Side-chain replacements in a minibinder against glutamyl-tRNA amidotransferase

The starting design was a 65-residue minibinder that had no reliably predicted placement on its target, a bacterial glutamyl-tRNA amidotransferase or one domain of it. All structures and binding effects here were computed, not measured.

Target: MVVPETATMSLKQKITDDMKAAMRSGDTKQRDTIRLLQAAIKQREVDERIVLDDAAVIAVIEKMLKQRRDSIAQYEAALRNDLADKEKDEVAILSAYMPQALNDAEIDTLIAEAISATGAKNMQDMGKVMALLKSRLAGRADMAKVSILIKEKISA

Starting design: MISFEDYSDMTKEELIDYFEGIIKEYERELPRLKFKGGAAAGKEYKSTLKRYERVKNALEEVEKQ

Predicted structure:
């Protein structure tokens, strides 16, 4: 079948549908975590007067995940695994919305393609390479690591 | 100050759920920032506390309707 789903589901729509399902099933952990995510998305849209696309929603989720991972590390260091476990439950739910991470070979391939496509020859061209890669790598790679790899390839 | 014009597409129940979600997130974040400590976390704590109080006031206003 070459006809895809005519209504491509946005990430926001999937989150909305999952909220409805969690409410029906009575899964309070999922319901509460999705509610926090929906609130964070709406807050961002109101504050910036925009409508978030999928990449921006992924960025919201990444921030929420980073905050929770930082809390987990702190709680575990303080031997408060009860608090860390609560954070881990939310991480598991939020992580389900993230796209599949790229492996190192896939990242290297995309970097090489971006360098070729932009004609990048030196560090002045880093912004062009990063701009092209951001849309392709959103939520799938650590962009700080990617920046380091780009520098290595341009300098080599 | 929160402007309810930005939320005109939401029912009262939806708006209560939304503000309660934001409040819960701030109530989770405020102790974490205080526990973490340091100048950067202290700065973020103060700004988050201001936003938290604003949202709590907004929820009270919606509940009075």
């Amino acid at each position: 079948m070459v006809v895809p789903e005519t209504a491509t589901m946005s990430l926001k729509q999937k989150i909305t549908d999952d909220m409805k399902a969690a409410m029906r099933s009575g899964d309070t952990k999922q319901r509460d975590t999705i509610r926090l995510l929906q609130a964070a998305i709406k807050q961002r849209e109101v504050d910036e007067r925009i409508v978030l696309d999928d990449a921006a929603v992924i960025a919201v989720i990444e921030k929420m995940l980073k905050q929770r991972r930082d809390s987990i590390a702190q709680y575990e260091a303080a031997l408060r695994n009860d608090l860390a476990d609560k954070e881990k439950d939310e991480v598991a739910i939020l992580s389900a919305y993230m796209p599949q991470a790229l492996n190192d070979a896939e990242i290297d391939t995309l970097i090489a393609e971006a360098i070729s496509a932009t004609g990048a020859k030196n560090m002045q061209d880093m912004g062009k390479v990063m701009a092209l890669l951001k849309s392709r790598l959103a939520g799938r790679a650590d962009m700080a690591k990617v920046s380091i790899l780009i520098k290595e390839k341009i300098s080599a | 100050m929160i402007s309810f014009e930005d939320y005109s597409d939401m029912t009262k129940e939806e708006l209560i759920d939304y503000f309660e979600g934001i409040i819960k997130e701030y109530e989770r974040e405020l102790p974490r920032l205080k526990f973490k400590g340091g100048a950067a976390a202290g700065k973020e704590y103060k700004s988050t506390l201001k936003r938290y109080e604003r949202v709590k006031n907004a929820l009270e206003e919606v509940e009075k309707q």

Round 1 introduced p.Lys24Ile and p.Arg28Lys in the binder's first helix, where no contacts could yet be assigned. With both in place, the target was predicted to be engaged better, and this became the current lead. Both new residues lay against target Leu36, and Lys28 formed a salt bridge with target Glu90. Covering the leucine and pairing charges plausibly helped, though neither replacement was isolated.

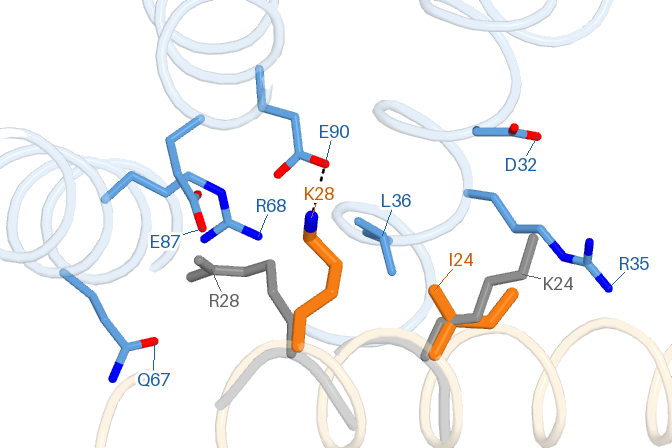
Replacements p.Lys24Ile and p.Arg28Lys near target Leu36, Glu87 and Glu90, with old side chains gray, new ones orange and target residues blue. In every panel, a dashed line is a polar contact in that particular model; some don't hold up in repeat predictions, and the text doesn't count them.

Round 2 combined p.Tyr7Glu, in the loop before that helix, with helical p.Lys36Phe. The old residues touched target Val46 and Gln74, respectively. Predicted association was strongly disfavored relative to the current lead. No dependable placement remained, perhaps because glutamate covers a valine poorly, though either change could have been responsible.

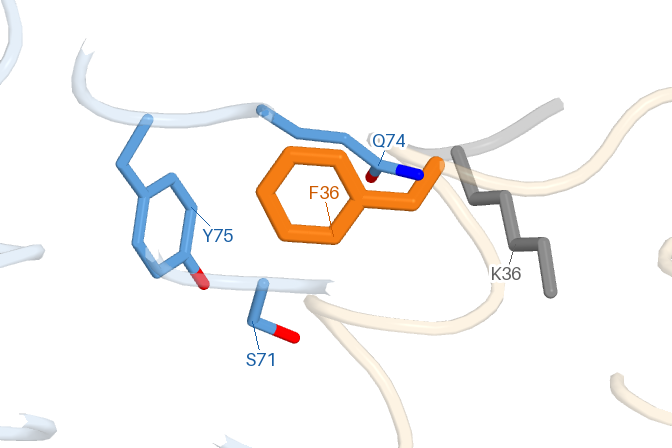
Replacement p.Lys36Phe, overlaid on the earlier pose, near target Ser71, Gln74 and Tyr75.

Round 3 tried p.Tyr18His and p.Phe35Leu in the first helix. Tyr18 rested on target Ala39, Lys42 and Gln43, and Phe35 on target Tyr75 and Ala78. The model indicated essentially unaltered binding, and the lead stayed. His18 added a hydrogen bond to Gln43, while Leu35 only grazed target Gln74, so a gain and a loss may have cancelled.

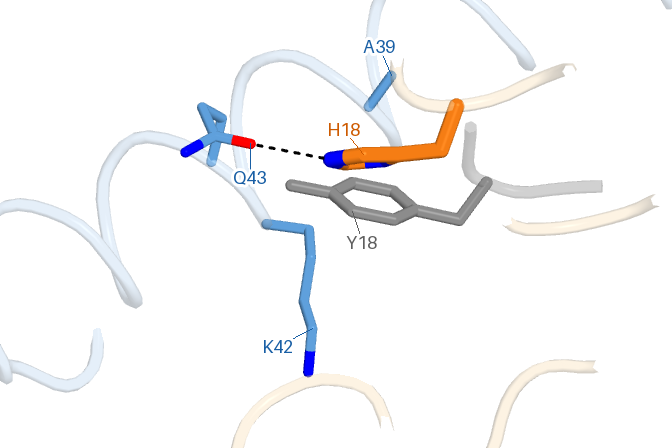
Replacement p.Tyr18His beside target Ala39, Lys42 and Gln43.

Round 4 made p.Glu20Met and p.Lys36Glu in the same helix. Glu20 had paired with target Arg35, and Lys36 had touched target Gln74. The variant was predicted to lose much affinity and was dropped. It found no settled position; removing a salt bridge and reversing a charge were both possible causes.

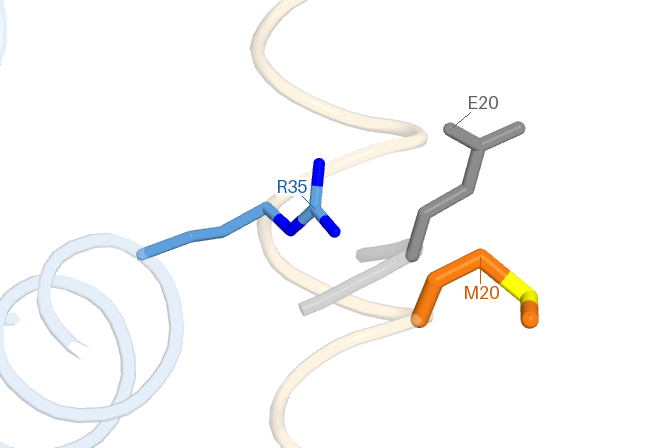
Replacement p.Glu20Met beside target Arg35.

Round 5 tested p.Glu29Asp, shortening a helix residue that lay against target Gln67 and hydrogen-bonded to it. Predicted affinity stayed about level, and Glu29 was retained. Aspartate kept the bond without the packing, suggesting that this packing mattered little.

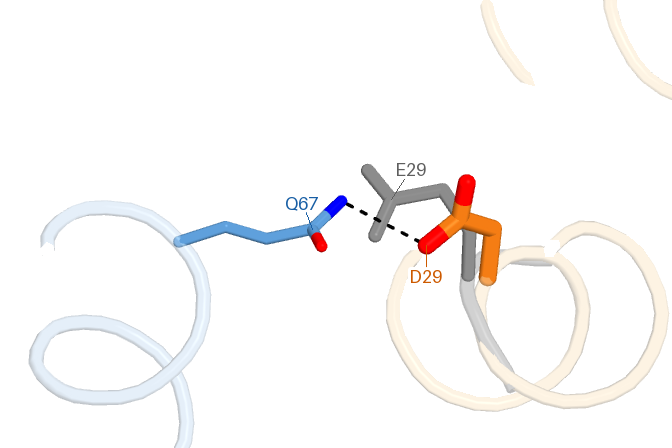
Replacement p.Glu29Asp beside target Gln67.

Round 6 applied p.Tyr18His alone, where tyrosine met target Ala39, Lys42 and Gln43. The modelled binder engaged the target better and became the current lead. Histidine kept those contacts and hydrogen-bonded to Gln43, as binder Tyr7 now did, while binder Ile22 reached Ala39. The smaller polar ring apparently suited this site, implying that Leu35 had offset its benefit in round 3.

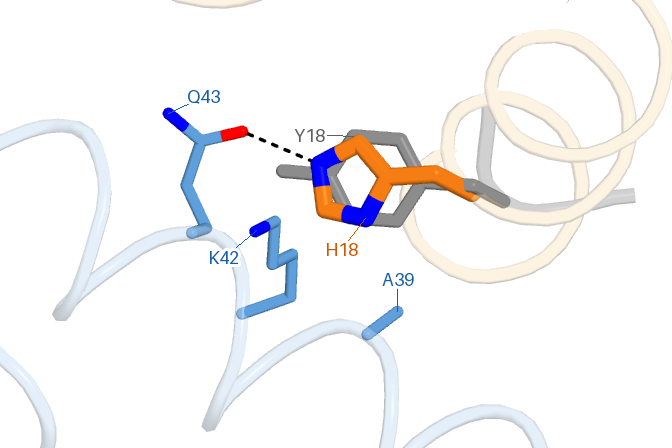
Replacement p.Tyr18His among target Ala39, Lys42 and Gln43.

Round 7 paired p.Glu29Asp with p.Phe35Ile. In the current lead, Glu29 skimmed target Gln67, and Phe35 covered target Gln74, Tyr75 and Ala78. Computed association was heavily disfavored. Asp29 hydrogen-bonded to Gln67, but Ile35 made no lasting contact. Since Asp29 had been tolerated earlier, losing the ring's reach was the likelier cause.

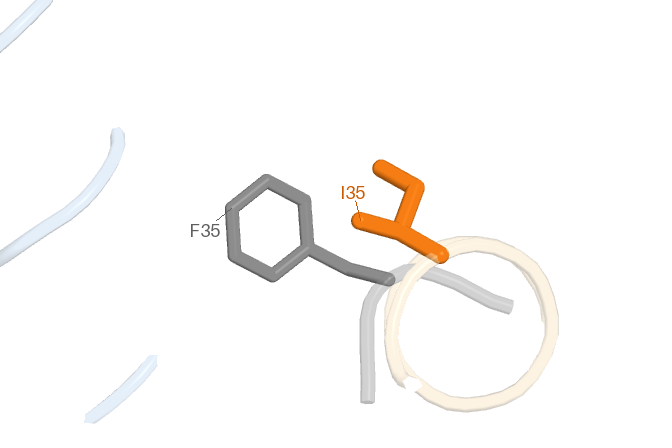
Replacement p.Phe35Ile, with the old binder overlaid on the new pose and no target residue near enough to draw.

Round 8 brought p.Tyr7Trp and p.Asp17Asn. Tyr7 had hydrogen-bonded to target Gln43 and touched Val46, while Asp17, in the first helix, had paired with target Arg35. The model gave severely impaired binding, with no trustworthy placement. A bulkier ring lacking the hydroxyl, or the missing negative charge, might explain this.

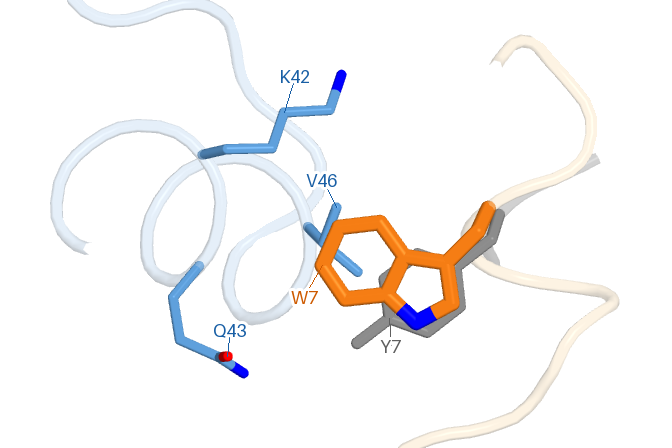
Replacement p.Tyr7Trp near target Lys42, Gln43 and Val46.

Round 9 changed the loop through p.Tyr7Lys and p.Met10Glu. Tyr7 had contacted target Gln43 and Val46, and Met10 had leaned on target Lys42. The variant was expected to lose affinity sharply. Its position became uncertain, possibly because charged groups substituted poorly for the loop's nonpolar surfaces.

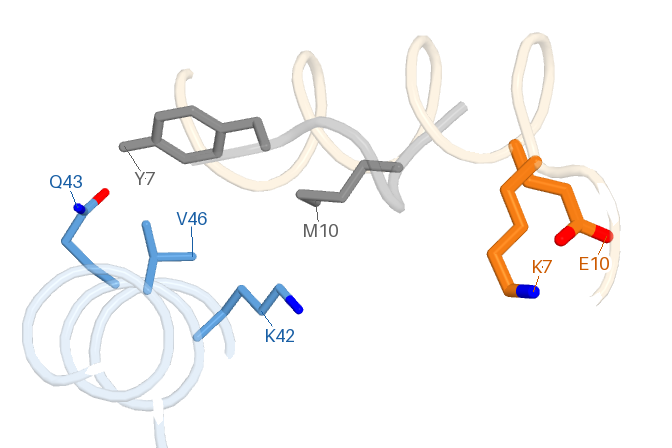
Replacements p.Tyr7Lys and p.Met10Glu, overlaid on the earlier pose, near target Lys42, Gln43 and Val46.

Round 10 tested p.Asp17Arg and p.Lys36Gln, replacing the partners of target Arg35 and Gln74. Predicted affinity fell relative to the current lead. Arg17 lay against Arg35 without a salt bridge, Gln36 only brushed Gln74, and binder Arg32 lost its pairing with target Glu87. Poorer charge matching may have contributed.

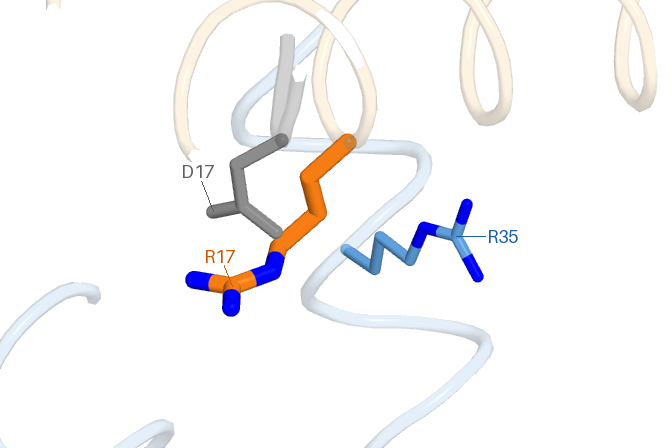
Replacement p.Asp17Arg beside target Arg35.

Round 11 made only p.Met10Tyr, where methionine rested on target Lys42. With it in place, the target was predicted to be engaged far worse, and no clear binding arrangement emerged. A flexible, nonpolar chain probably fitted along the lysine better than a rigid ring could.

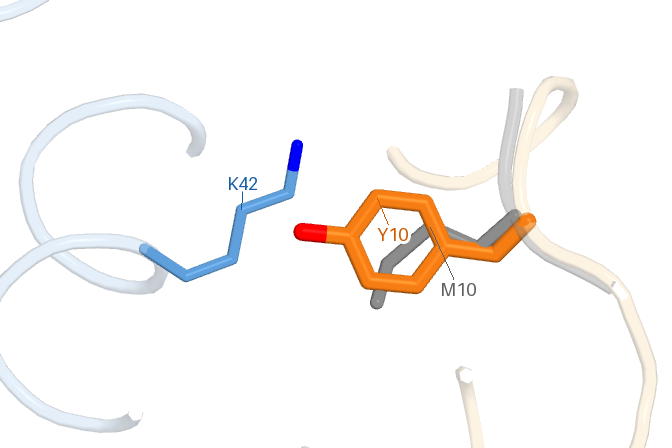
Replacement p.Met10Tyr, overlaid on the earlier pose, beside target Lys42.

Round 12 combined p.Glu20Arg and p.Gly21Leu. Glu20 had paired with target Arg35, while neighboring Gly21 scarcely reached target Arg35, Leu36 and Ala39. Modelled association was on par with the current lead, which remained the round 6 design. Leu21 settled against Arg35 and Ala39, but Arg20 found no steady partner and binder Asp17 lost its salt bridge. New packing may have compensated for lost charge pairing.

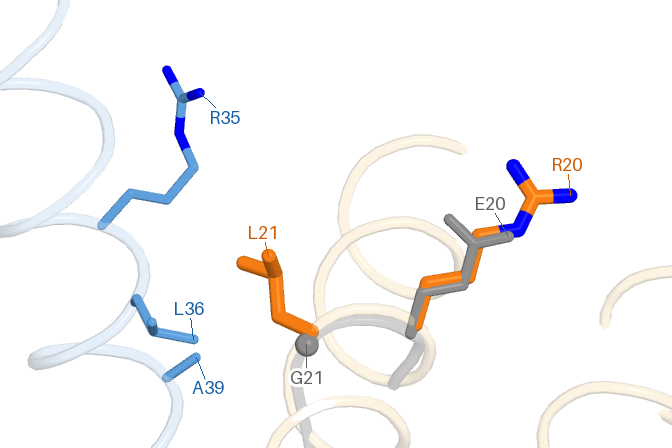
Replacements p.Glu20Arg and p.Gly21Leu near target Arg35, Leu36 and Ala39, with the old binder overlaid on the new pose.

Round 13 introduced p.Gly21Ala and p.Ile22Leu, changing that glycine and an isoleucine lying against target Ala39 and Gln43. The model showed greatly improved binding, making this the current lead. Ala21 met target Arg35 with the nearby salt bridges intact, and Leu22 kept the isoleucine's partners. Farther along, binder Lys28 paired with target Glu87, and binder Arg32 moved from the like-charged target Arg68 to Gln67. Both new residues favor helices more than their predecessors and may have seated this one better, but their contributions were not separated.

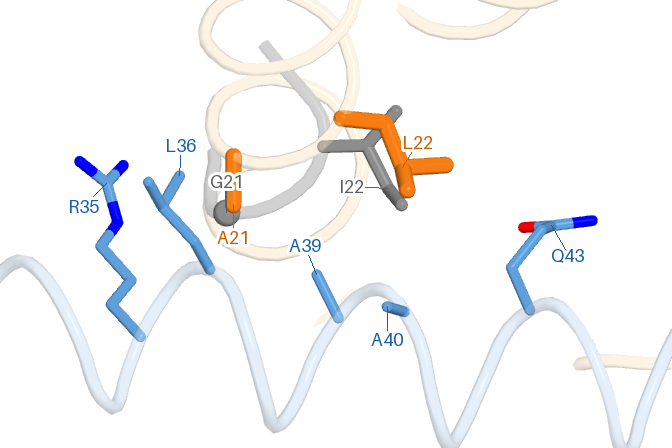
Replacements p.Gly21Ala and p.Ile22Leu near target Arg35, Ala39 and Gln43.

Round 14 tried p.Ala21Leu and p.Phe35Tyr, at residues touching target Arg35 and Gln74, respectively. The variant was predicted to suffer a large loss of affinity. Both contacts survived, but binder Met10 and His18 lost packing against target Lys42 and Gln43, and binder Glu20 lost its salt bridge. Added bulk at either site may have shifted the helix.

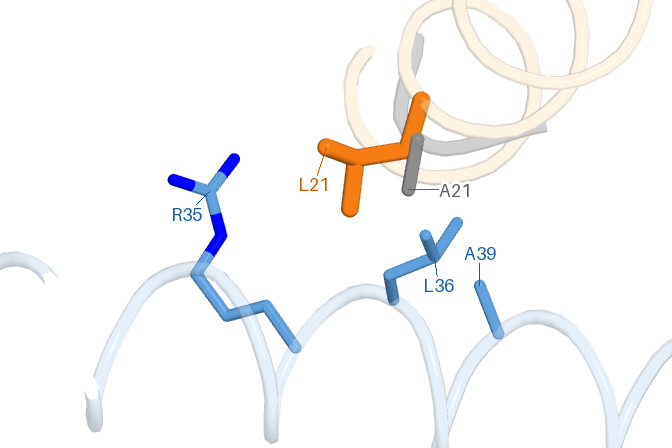
Replacement p.Ala21Leu near target Arg35, Leu36 and Ala39.

Round 15 made p.Ile2Phe and p.Glu29Asn. Ile2, in the loop, had no regular partner, while Glu29 touched and hydrogen-bonded to target Gln67. Computed affinity held roughly level, and neither replacement was kept. Phe2 likewise found no partner and Asn29 preserved the Gln67 interactions, suggesting that position 29 needed no charge.

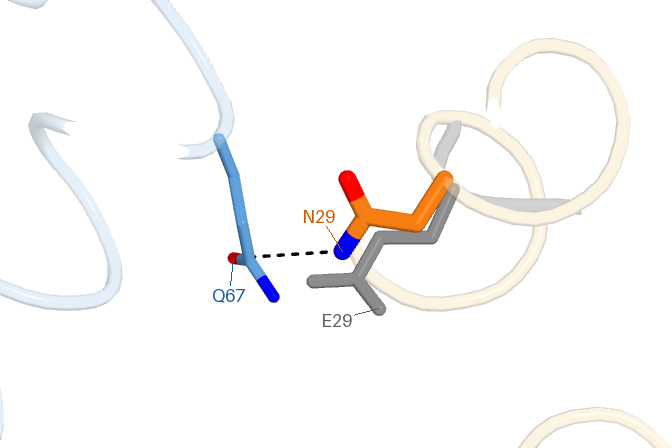
Replacement p.Glu29Asn beside target Gln67.

Round 16 combined p.Met10Glu and p.Phe35Leu, where the old residues rested on target Lys42 and Gln74. The target was engaged far worse in the prediction. Glu10 formed a salt bridge with Lys42, but binder Asp9 lost its own, and Leu35 hardly reached Gln74. The variant apparently just exchanged charge partners while giving up packing at both sites.

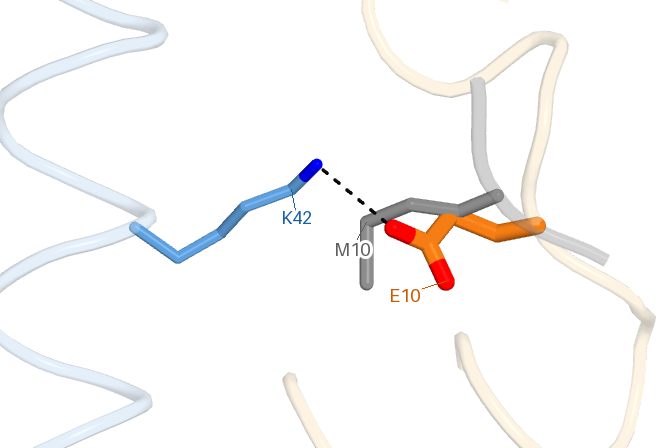
Replacement p.Met10Glu beside target Lys42.

The best design overall came from round 13 and carried p.Tyr18His, p.Gly21Ala, p.Ile22Leu, p.Lys24Ile and p.Arg28Lys. It had a confidently modelled interface and far better predicted binding than the start.

Final design: MISFEDYSDMTKEELIDHFEALIIEYEKELPRLKFKGGAAAGKEYKSTLKRYERVKNALEEVEKQ

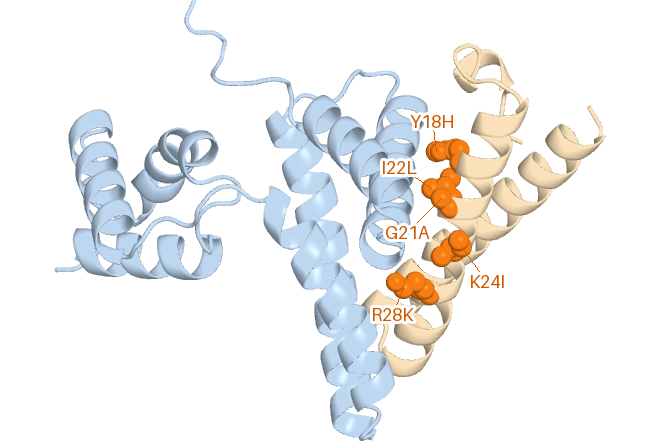
The final complex, with the target pale blue, the binder pale orange and side chains differing from the start as orange spheres.

For this target, the predictions favor a helix with compact or aliphatic side chains at its center: His18 hydrogen-bonding to target Gln43, Ala21 against Arg35, Leu22 against Ala39 and Gln43, and Ile24 over Leu36. The last three were introduced only in paired replacements. Complementary charges surround them, with binder Asp17 and Glu20 facing target Arg35, and binder Lys28 facing target Glu87 and Glu90. Position 29 appears to accept different hydrogen-bond partners for target Gln67.

At the edges, the predictions favor keeping Tyr7 against target Gln43 and Val46, flexible Met10 along target Lys42, and Phe35 against target Gln74. They argue against tyrosine at binder position 10 and aliphatic substitutes at 35. Less certainly, because the changes came in pairs, they also discourage charges at 7 or 10, replacing binder Lys36, and removing the acids near target Arg35 without compensating packing.